The target is a GNAT superfamily N-acetyltransferase from Nonomuraea.

Target sequence: MIHLRQATPDDFPAIIGLIENAAAWLADKDTDQWQRPWPDRTARDARVMGGIEQRLTWVEERDGRVAATVTLTTAVQRELWAEHEPDTPALYLHRLVVHRDHAGHGMGAEIIDWAEARGPGLLRIDVWKTNESLHKYYLRQGFDFVGMSRLSGYPSAALFHRKMVTVG

Starting minibinder sequence: MSQTLKDAKAFKKELEGYKKGSEFSDDLLERFKKLAVAGAYNPTDEVVNTAYDVIQLIKEKFPDSPNTKKAHDTYIAFRLPGN

Predicted complex (target, then binder):
């Protein structure tokens, strides 16, 4: 059972390490995701730290080590979702990464469910255009494909959402 | 006032002095990138709002400069929580 805590600046090296662990695993897959930091290392690192400093980033620890991370915001993603109802209240899920040592045991699905419970009943994600396996993963998690973002030059342009089922 | 906020406000004021249609130089672009990095490490409401004002001013003063698109992409890359 997951027990996420908010990240602190001390977690920054471990969170970068999770991204790099995933990038190494992706290196022989049919995708260009994270084979280099987008658009460069300075910007990628700054976005990661920005999530930490804004208290948007969460981590899951196992055996005293960071095993997973996720970044969540309700801030309107106007440029990313410009063609797909950008002002609809949603929880935006970014950089969900589970360390390869912990993959395949449902931790990602637990984190998604945990995130859904924290939001207004609509989860939104953007996924690397070229990572078709990840598209299929999110479809299996109950997301629907919404369309492609028109944000120029942004490679994580495949948009998905999941609506919470109303319990009557 | 944080040094990040002081620097952002000073840059905004400097840009206000440019004539519309001027070139957004490589030097100005590099300085904007440094402010964007600093703002990511100190994202108070005032810093975030000032950064927004700066990118709007860049678009207004330098609409035809090739570096204006690069500045916009920089702003997005540092403000979008994204992957």
């Amino acid at each position: 059972m997951i027990h996420l805590r908010q990240a602190t600046p001390d977690d920054f090296p471990a969170i970068i390490g999770l991204i790099e662990n995933a990038a190494a695993w992706l290196a022989d897959k049919d995708t260009d995701q994270w084979q280099r930091p987008w658009p460069d290392r300075t910007a990628r690192d700054a976005r990661v730290m920005g999530g930490i400093e804004q208290r948007l980033t969460w981590v899951e620890e196992r055996d005293g080590r960071v095993a997973a991370t996720v970044t969540l915001t309700t801030a309107v993603q106007r440029e990313l979702w410009a063609e797909h109802e950008p002002d609809t209240p949603a929880l935006y899920l970014h950089r969900l990464v589970v360390h390869r040592d912990h993959a395949g045991h449902g931790m990602g699905a637990e984190i998604i469910d945990w995130a859904e419970a924290r939001g207004p009943g609509l989860l939104r994600i953007d996924v690397w255009k070229t990572n078709e396996s990840l598209h299929k993963y999110y479809l299996r998690q109950g997301f629907d494909f919404v369309g492609m973002s028109r944000l120029s030059g942004y490679p994580s342009a495949a948009l998905f959402h999941r609506k919470m089922v109303t319990v009557g | 006032m944080s040094q990040t906020l002081k620097d952002a406000k000073a840059f905004k004021k400097e840009l206000e002095g440019y004539k519309k249609g001027s070139e957004f130089s490589d030097d100005l672009l590099e300085r904007f990138k440094k402010l964007a990095v600093a703002g990511a490490y100190n994202p108070t409401d005032e810093v975030v709002n000032t950064a927004y004002d700066v990118i709007q001013l860049i678009k207004e003063k330098f609409p035809d400069s090739p570096n204006t698109k690069k500045a916009h992409d920089t702003y997005i890359a540092f403000r979008l929580p994204g992957n």

All structures and binding outcomes described here come from computational prediction, not from measurement.

## Trial 1: Y41I

Y41I, in helix 2 of the binder, leaves predicted binding about the same. An aromatic ring gives way to a smaller, branched side chain, but neither version is placed reliably on the target, so contacts cannot be compared. The starting design is kept.

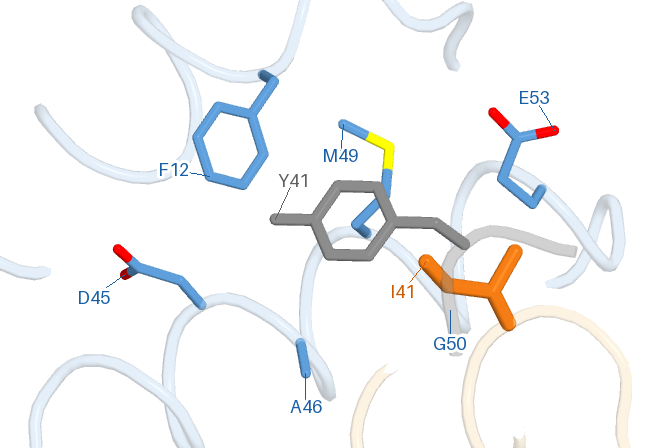
Y41I is shown with the old side chain in gray, the new one in orange, and target residues including A46, M49, G50 and E53 in blue. Only one of the repeated predictions is pictured each time, with dashes for its possible hydrogen bonds; a bond that most other predictions lack is treated as absent in the text.

## Trial 2: A40L

The calculation is essentially indifferent to A40L, also in helix 2. With this larger hydrophobic side chain the binder still lacks a well-defined position on the target, and the replacement is dropped.

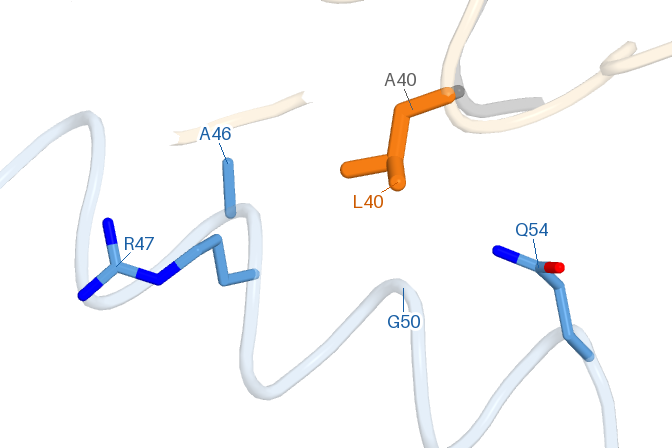
A40L is shown near target A46, R47, G50 and Q54, with the old binder superimposed on the new pose.

## Trial 3: A51M

With A51M in helix 3, the binder is predicted to bind much better. It now adopts a defined pose, although M51 makes no consistent contact with the target. The effect is presumably indirect, perhaps because the longer side chain adjusts packing between the binder's helices. This becomes the best design so far.

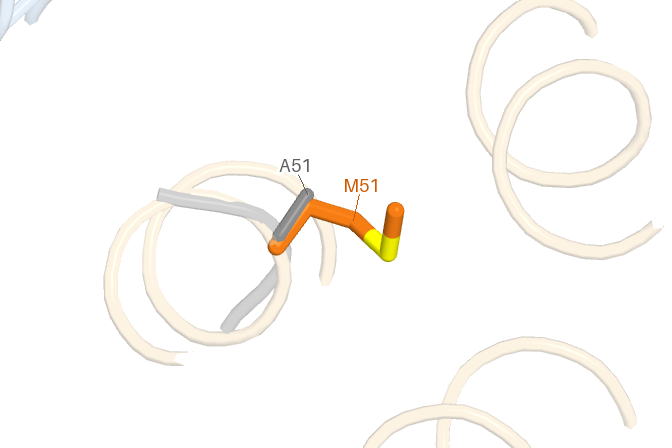
A51M is shown with the old binder superimposed on the new pose and no target residue near enough to draw.

## Trial 4: D45Y and L80Y

Together, D45Y and L80Y are strongly disfavored by the calculation. Beforehand, D45 in helix 3 only grazes target T74 and A75. Binder L80, in the C-terminal loop, nestles against target Q77, E79, L151 and Y154, and its backbone hydrogen-bonds to target R47. With both tyrosines, the pose becomes uncertain. A rigid ring may fit poorly in the leucine's place, but either replacement could be responsible, and neither is kept.

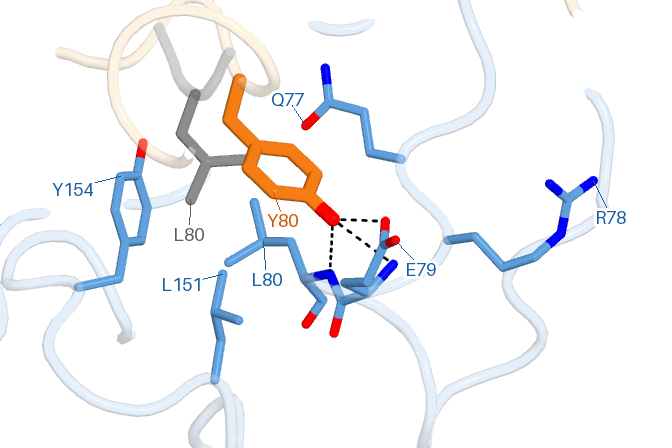
L80Y is shown among target Q77, R78, E79, L151 and Y154.

## Trial 5: Y41I on the A51M design

Tested with M51 in place, Y41I is predicted to bind worse. Binder Y41 lies against A46 and M49 on a target helix, whereas isoleucine meets target E53 and the binder shifts. Binder V37 and D73 reach target A46 and W38, respectively, and binder A40 trades its contact with A46 for a backbone hydrogen bond to target Q54. Binder N42 loses its bond to Q54, and binder P43 leaves target G50. The broad ring seems to seat helix 2 better than a short, branched group, and Y41 stays.

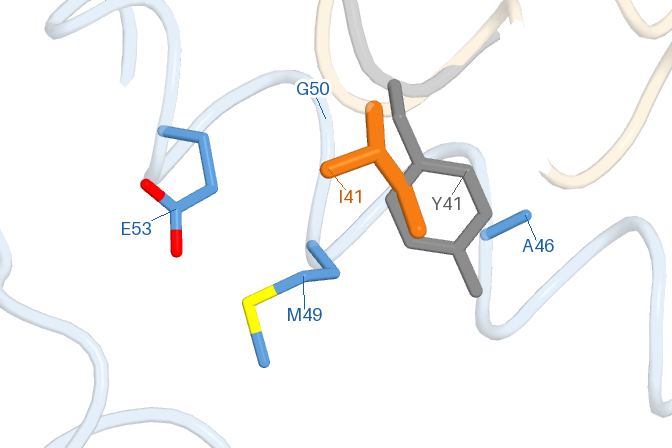
Y41I is shown beside target A46, M49, G50 and E53.

## Trial 6: P81W

P81W, in the C-terminal loop, makes predicted binding much worse. The proline rests on target Q77 and H94, with backbone hydrogen bonds to target R47 and R95. Tryptophan extends to target T73, A75 and V76, and the residue bonds instead to H94 and the A75 backbone. Among other rearrangements, binder P43 and I76 lose contact with target G50 and G153, respectively. Compact, rigid proline may hold the loop in a shape that matters more than the extra surface covered, and it is retained.

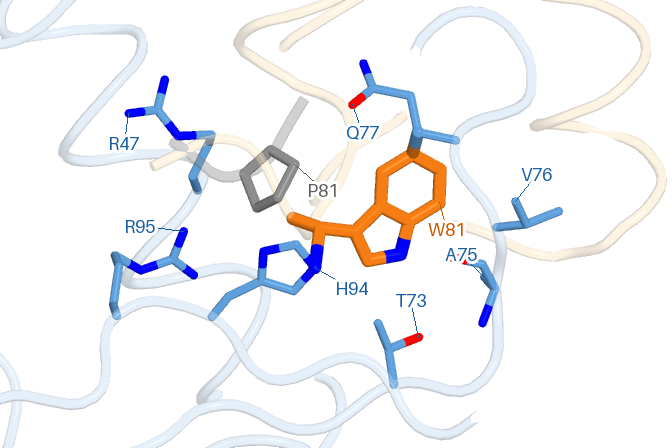
P81W is shown with target R47, T73, A75, V76, Q77, H94 and R95.

## Trial 7: V48L

The calculation strongly disfavors V48L in helix 3. Valine sits against A75 in a target loop, while leucine only brushes target Q54. Binder A77 and N83 gain contacts, but binder N42, P43 and Y52 lose theirs with target Q54, G50 and R78, respectively. Even a slightly longer side chain appears to disturb how this helix is seated, and the replacement is discarded.

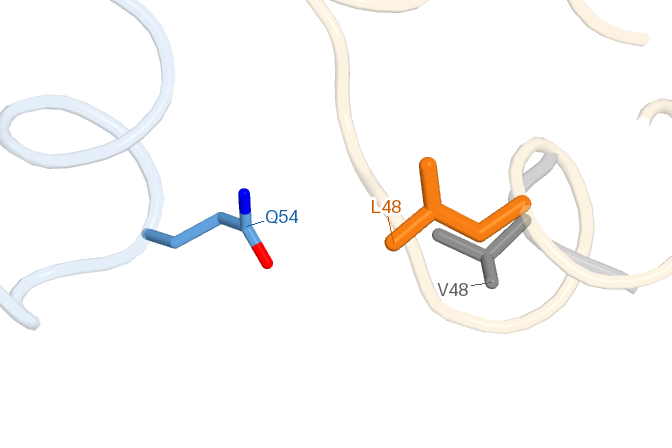
V48L is shown near target Q54, with the old binder superimposed on the new pose.

## Trial 8: V48N

V48N is also predicted to bind much worse than the best design so far. Asparagine is close to valine in size, but it brings a polar amide to the position facing target A75, and the binder no longer docks reliably. Taken with V48L, this suggests that the site needs a side chain that is both compact and nonpolar. V48 remains.

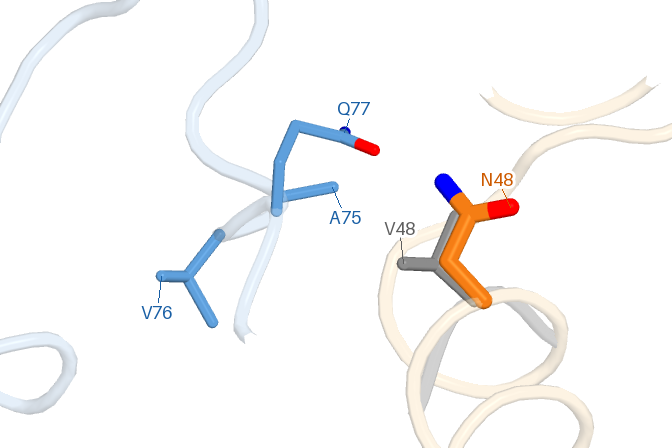
V48N is shown near target A75, V76 and Q77, with the variant superimposed on the earlier design's pose.

## Trial 9: A38S and D45P

The pair A38S and D45P is favored by the calculation. Binder position 38, in helix 2, has no persistent target contact as either residue. Near the start of helix 3, P45 settles against target A75, which the aspartate only skimmed. Proline is often tolerated in a helix's first turn, and its nonpolar ring plausibly suits alanine better than a carboxylate does.

The gain comes even though binder F78 leaves target T42 and the backbones of binder L80 and P81 lose their hydrogen bonds to target R47. Neither replacement can be credited alone, and both enter the best design so far.

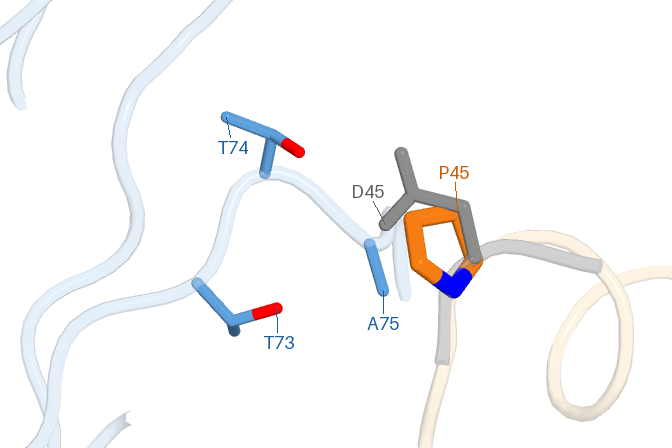
D45P is shown beside target T73, T74 and A75.

## Trial 10: A40L and P43Y

A binder carrying A40L and P43Y is predicted to bind worse. L40 keeps alanine's contact with target A46 and adds target R47. In the loop after helix 2, P43 lies against target G50 and Q54, whereas Y43 reaches target T73 and A75 and bonds to Q54 through its backbone. Binder Y41 gains contact with target G50 and E53, but binder N42 loses its hydrogen bond to Q54. That loss, or a less rigid loop, may outweigh the added packing, although the pair leaves the cause open. Both are dropped.

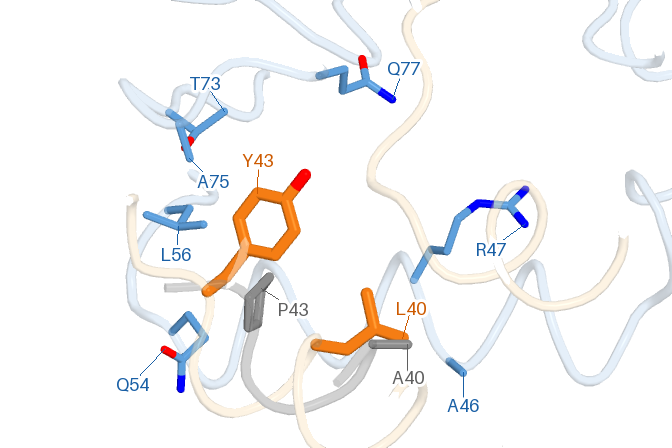
P43Y and A40L are shown with target residues including A46, R47, Q54, T73 and A75.

## Trial 11: G82K

G82K, in the C-terminal loop, is heavily disfavored by the calculation. Glycine makes only glancing contact with target R47, R95 and Y154. K82 leans on target H94 and forms backbone hydrogen bonds to R95 and Y154. In helix 4, F78 regains target T42, while H72 and I76 lose target S152 and G153, respectively. These contacts do not clearly explain so large a decline, but the loop may need glycine's small size or backbone freedom. G82 is kept.

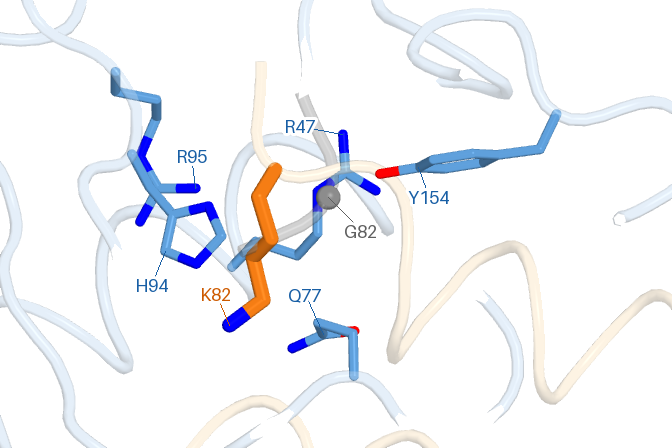
G82K is shown among target R47, Q77, H94, R95 and Y154.

## Trial 12: N49W

Predicted binding is much worse with N49W in helix 3. The asparagine lies just within reach of target V76 and R78, and with tryptophan no dependable pose emerges. The bulky indole may simply lack room beside this target loop. The replacement is not carried forward.

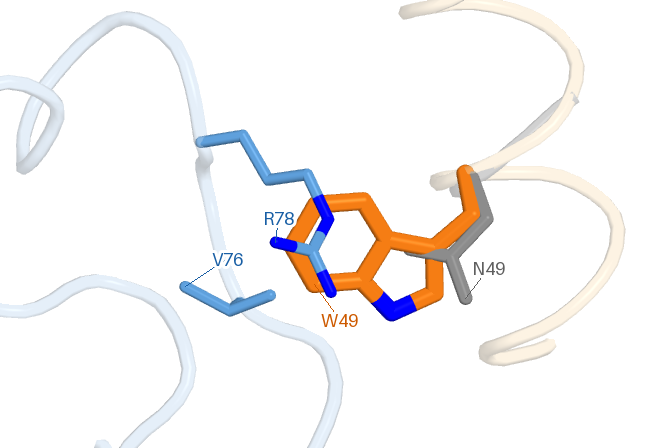
N49W is shown near target V76 and R78, with the variant superimposed on the earlier design's pose.

## Trial 13: I76Y and A77Q

I76Y and A77Q, neighbors in helix 4, give a design predicted to bind much worse. I76 fits among target W38, L151, G153 and Y154, of which tyrosine keeps only L151. Q77 preserves alanine's contact with target P39 and its backbone bond to target R47, and adds a hydrogen bond to target D40. Binder F78, L80 and P81 recover the contacts lost in trial 9, while binder A40 and H72 lose target A46 and S152, respectively. A poorer fit to the hydrophobic patch around I76 is a plausible cause, though it is not isolated. Neither replacement is kept.

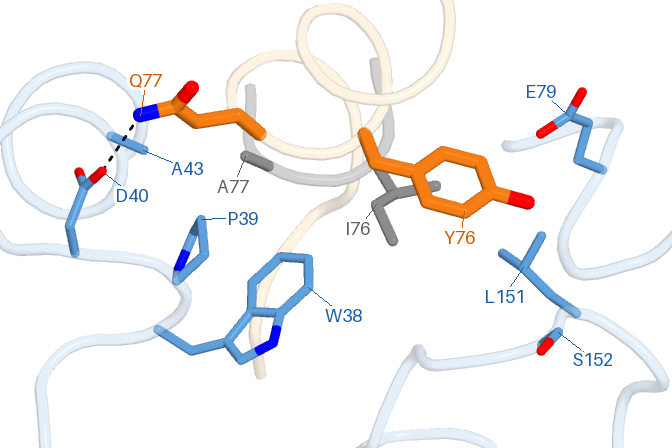
I76Y and A77Q are shown with target residues including W38, P39, D40 and L151.

## Trial 14: R79N

R79N, just after helix 4, is strongly favored by the calculation. The arginine rests against target Q77, whereas asparagine has no lasting target contact. Elsewhere, binder Q56 and H72 form hydrogen bonds to target E79, and binder F78 returns to target T42. H72 gives up the backbone of target S152, and binder I76 leaves target G153. Removing a long, charged side chain may let helices 3 and 4 settle around E79. R79N joins A38S, D45P and A51M in the best design so far.

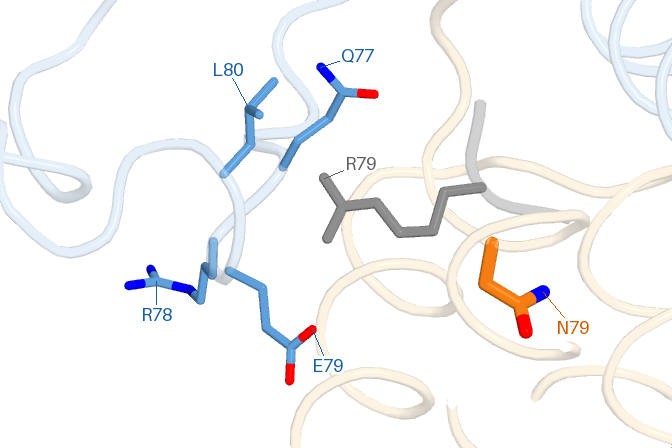
R79N is shown beside target Q77, R78, E79 and L80.

## Trial 15: Y75R and A77E

With Y75R and A77E in helix 4, the binder is predicted to bind much worse. Y75 lies against target E79, and R75 forms a salt bridge with it instead. However, binder Q56 and H72 lose their hydrogen bonds to that glutamate, and binder K59 loses its salt bridge. E77 keeps alanine's contacts with target P39 and R47, and binder N83 gains hydrogen bonds to target W34, R95 and D126. Arginine may displace the existing partners of E79, although the new charge at binder position 77 could also contribute. Both replacements are discarded.

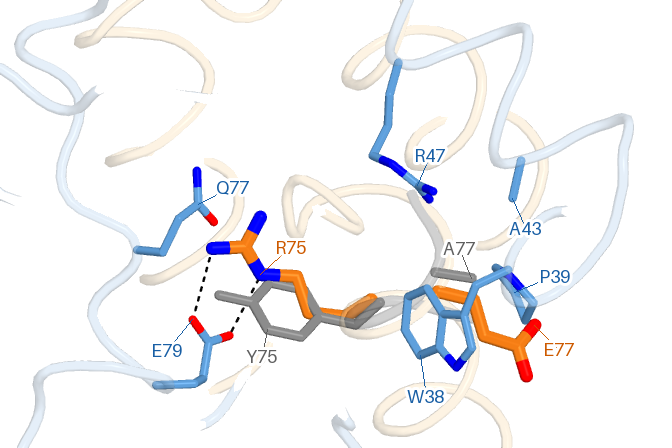
A77E and Y75R are shown with target W38, P39, A43, R47, Q77 and E79.

## Trial 16: Q56K

Q56K in helix 3 makes little difference to predicted binding. Glutamine's hydrogen bond to target E79 disappears, and lysine finds no stable partner on the target despite its positive charge. Binder T44 meanwhile gains contact with target Q54. The lost bond appears dispensable or compensated, and Q56 stays.

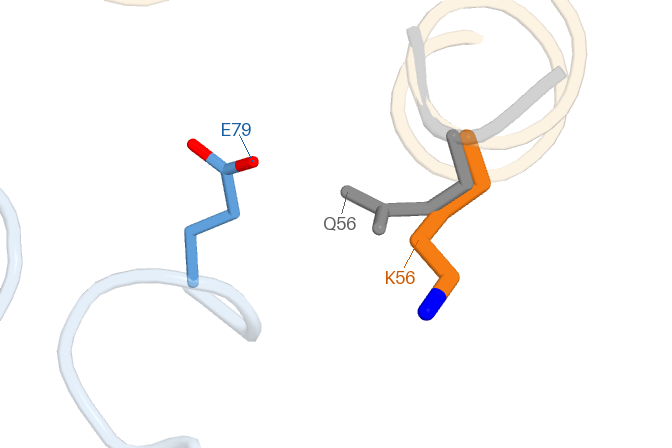
Q56K is shown with target E79.

## Trial 17: V54I and F78Y

The calculation shows no clear preference for or against V54I with F78Y. Binder position 54, in helix 3, makes no sustained target contact in either form. In helix 4, F78 covers target T42, A43 and A46, and tyrosine keeps the contacts with the alanines. Either ring seems acceptable, at least in this pairing, and the best design so far is unchanged.

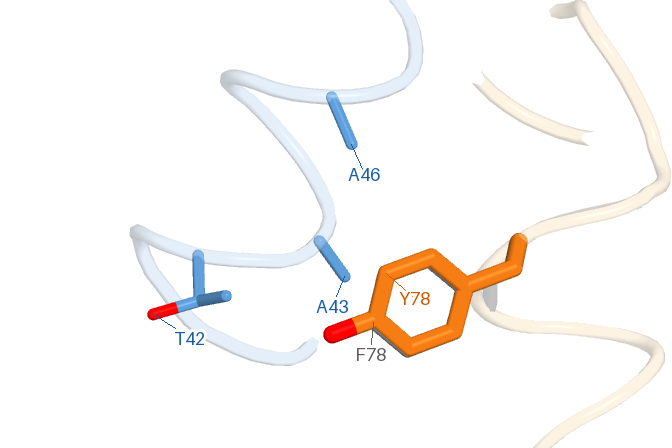
F78Y is shown beside target T42, A43 and A46.

## Final design and predicted preferences

The best design overall carries A38S, D45P, A51M and R79N. It has a confidently modelled interface and is predicted to bind much better than the starting design.

Final sequence: MSQTLKDAKAFKKELEGYKKGSEFSDDLLERFKKLAVSGAYNPTPEVVNTMYDVIQLIKEKFPDSPNTKKAHDTYIAFNLPGN

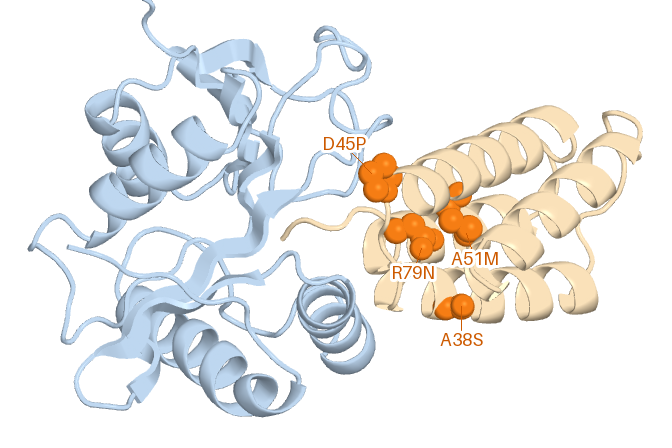
The final complex is shown with the target in pale blue, the binder in pale orange, and the A38S, D45P, A51M and R79N side chains as orange spheres.

The predictions favor closely fitted nonpolar packing. Aromatic rings at binder positions 41 and 78, together with A40 and P43, cover the target helix around A46 and G50, while binder N42 bonds to target Q54. Target A75 suits compact nonpolar partners such as binder P45 and V48, and target W38 and L151 suit the branched side chain of binder I76.

In the favored pose, binder Y52 and Y75 flank target E79, while binder Q56, K59 and H72 supply hydrogen bonds and a positive charge. The binder's C-terminal loop rests L80 against target Q77 and Y154, and offers backbone hydrogen bonds from P81, G82 and N83 to the region around target R47 and R95. Methionine at binder position 51 and asparagine at 79 are strongly preferred to the original residues, apparently for indirect reasons.

The predictions argue against bulky replacements at binder positions 49, 81 and 82, a longer or polar side chain at 48, and isoleucine at 41. Tyrosine at 43, 45, 76 or 80 and arginine at 75 also merit caution, although each is disfavored only as part of a pair.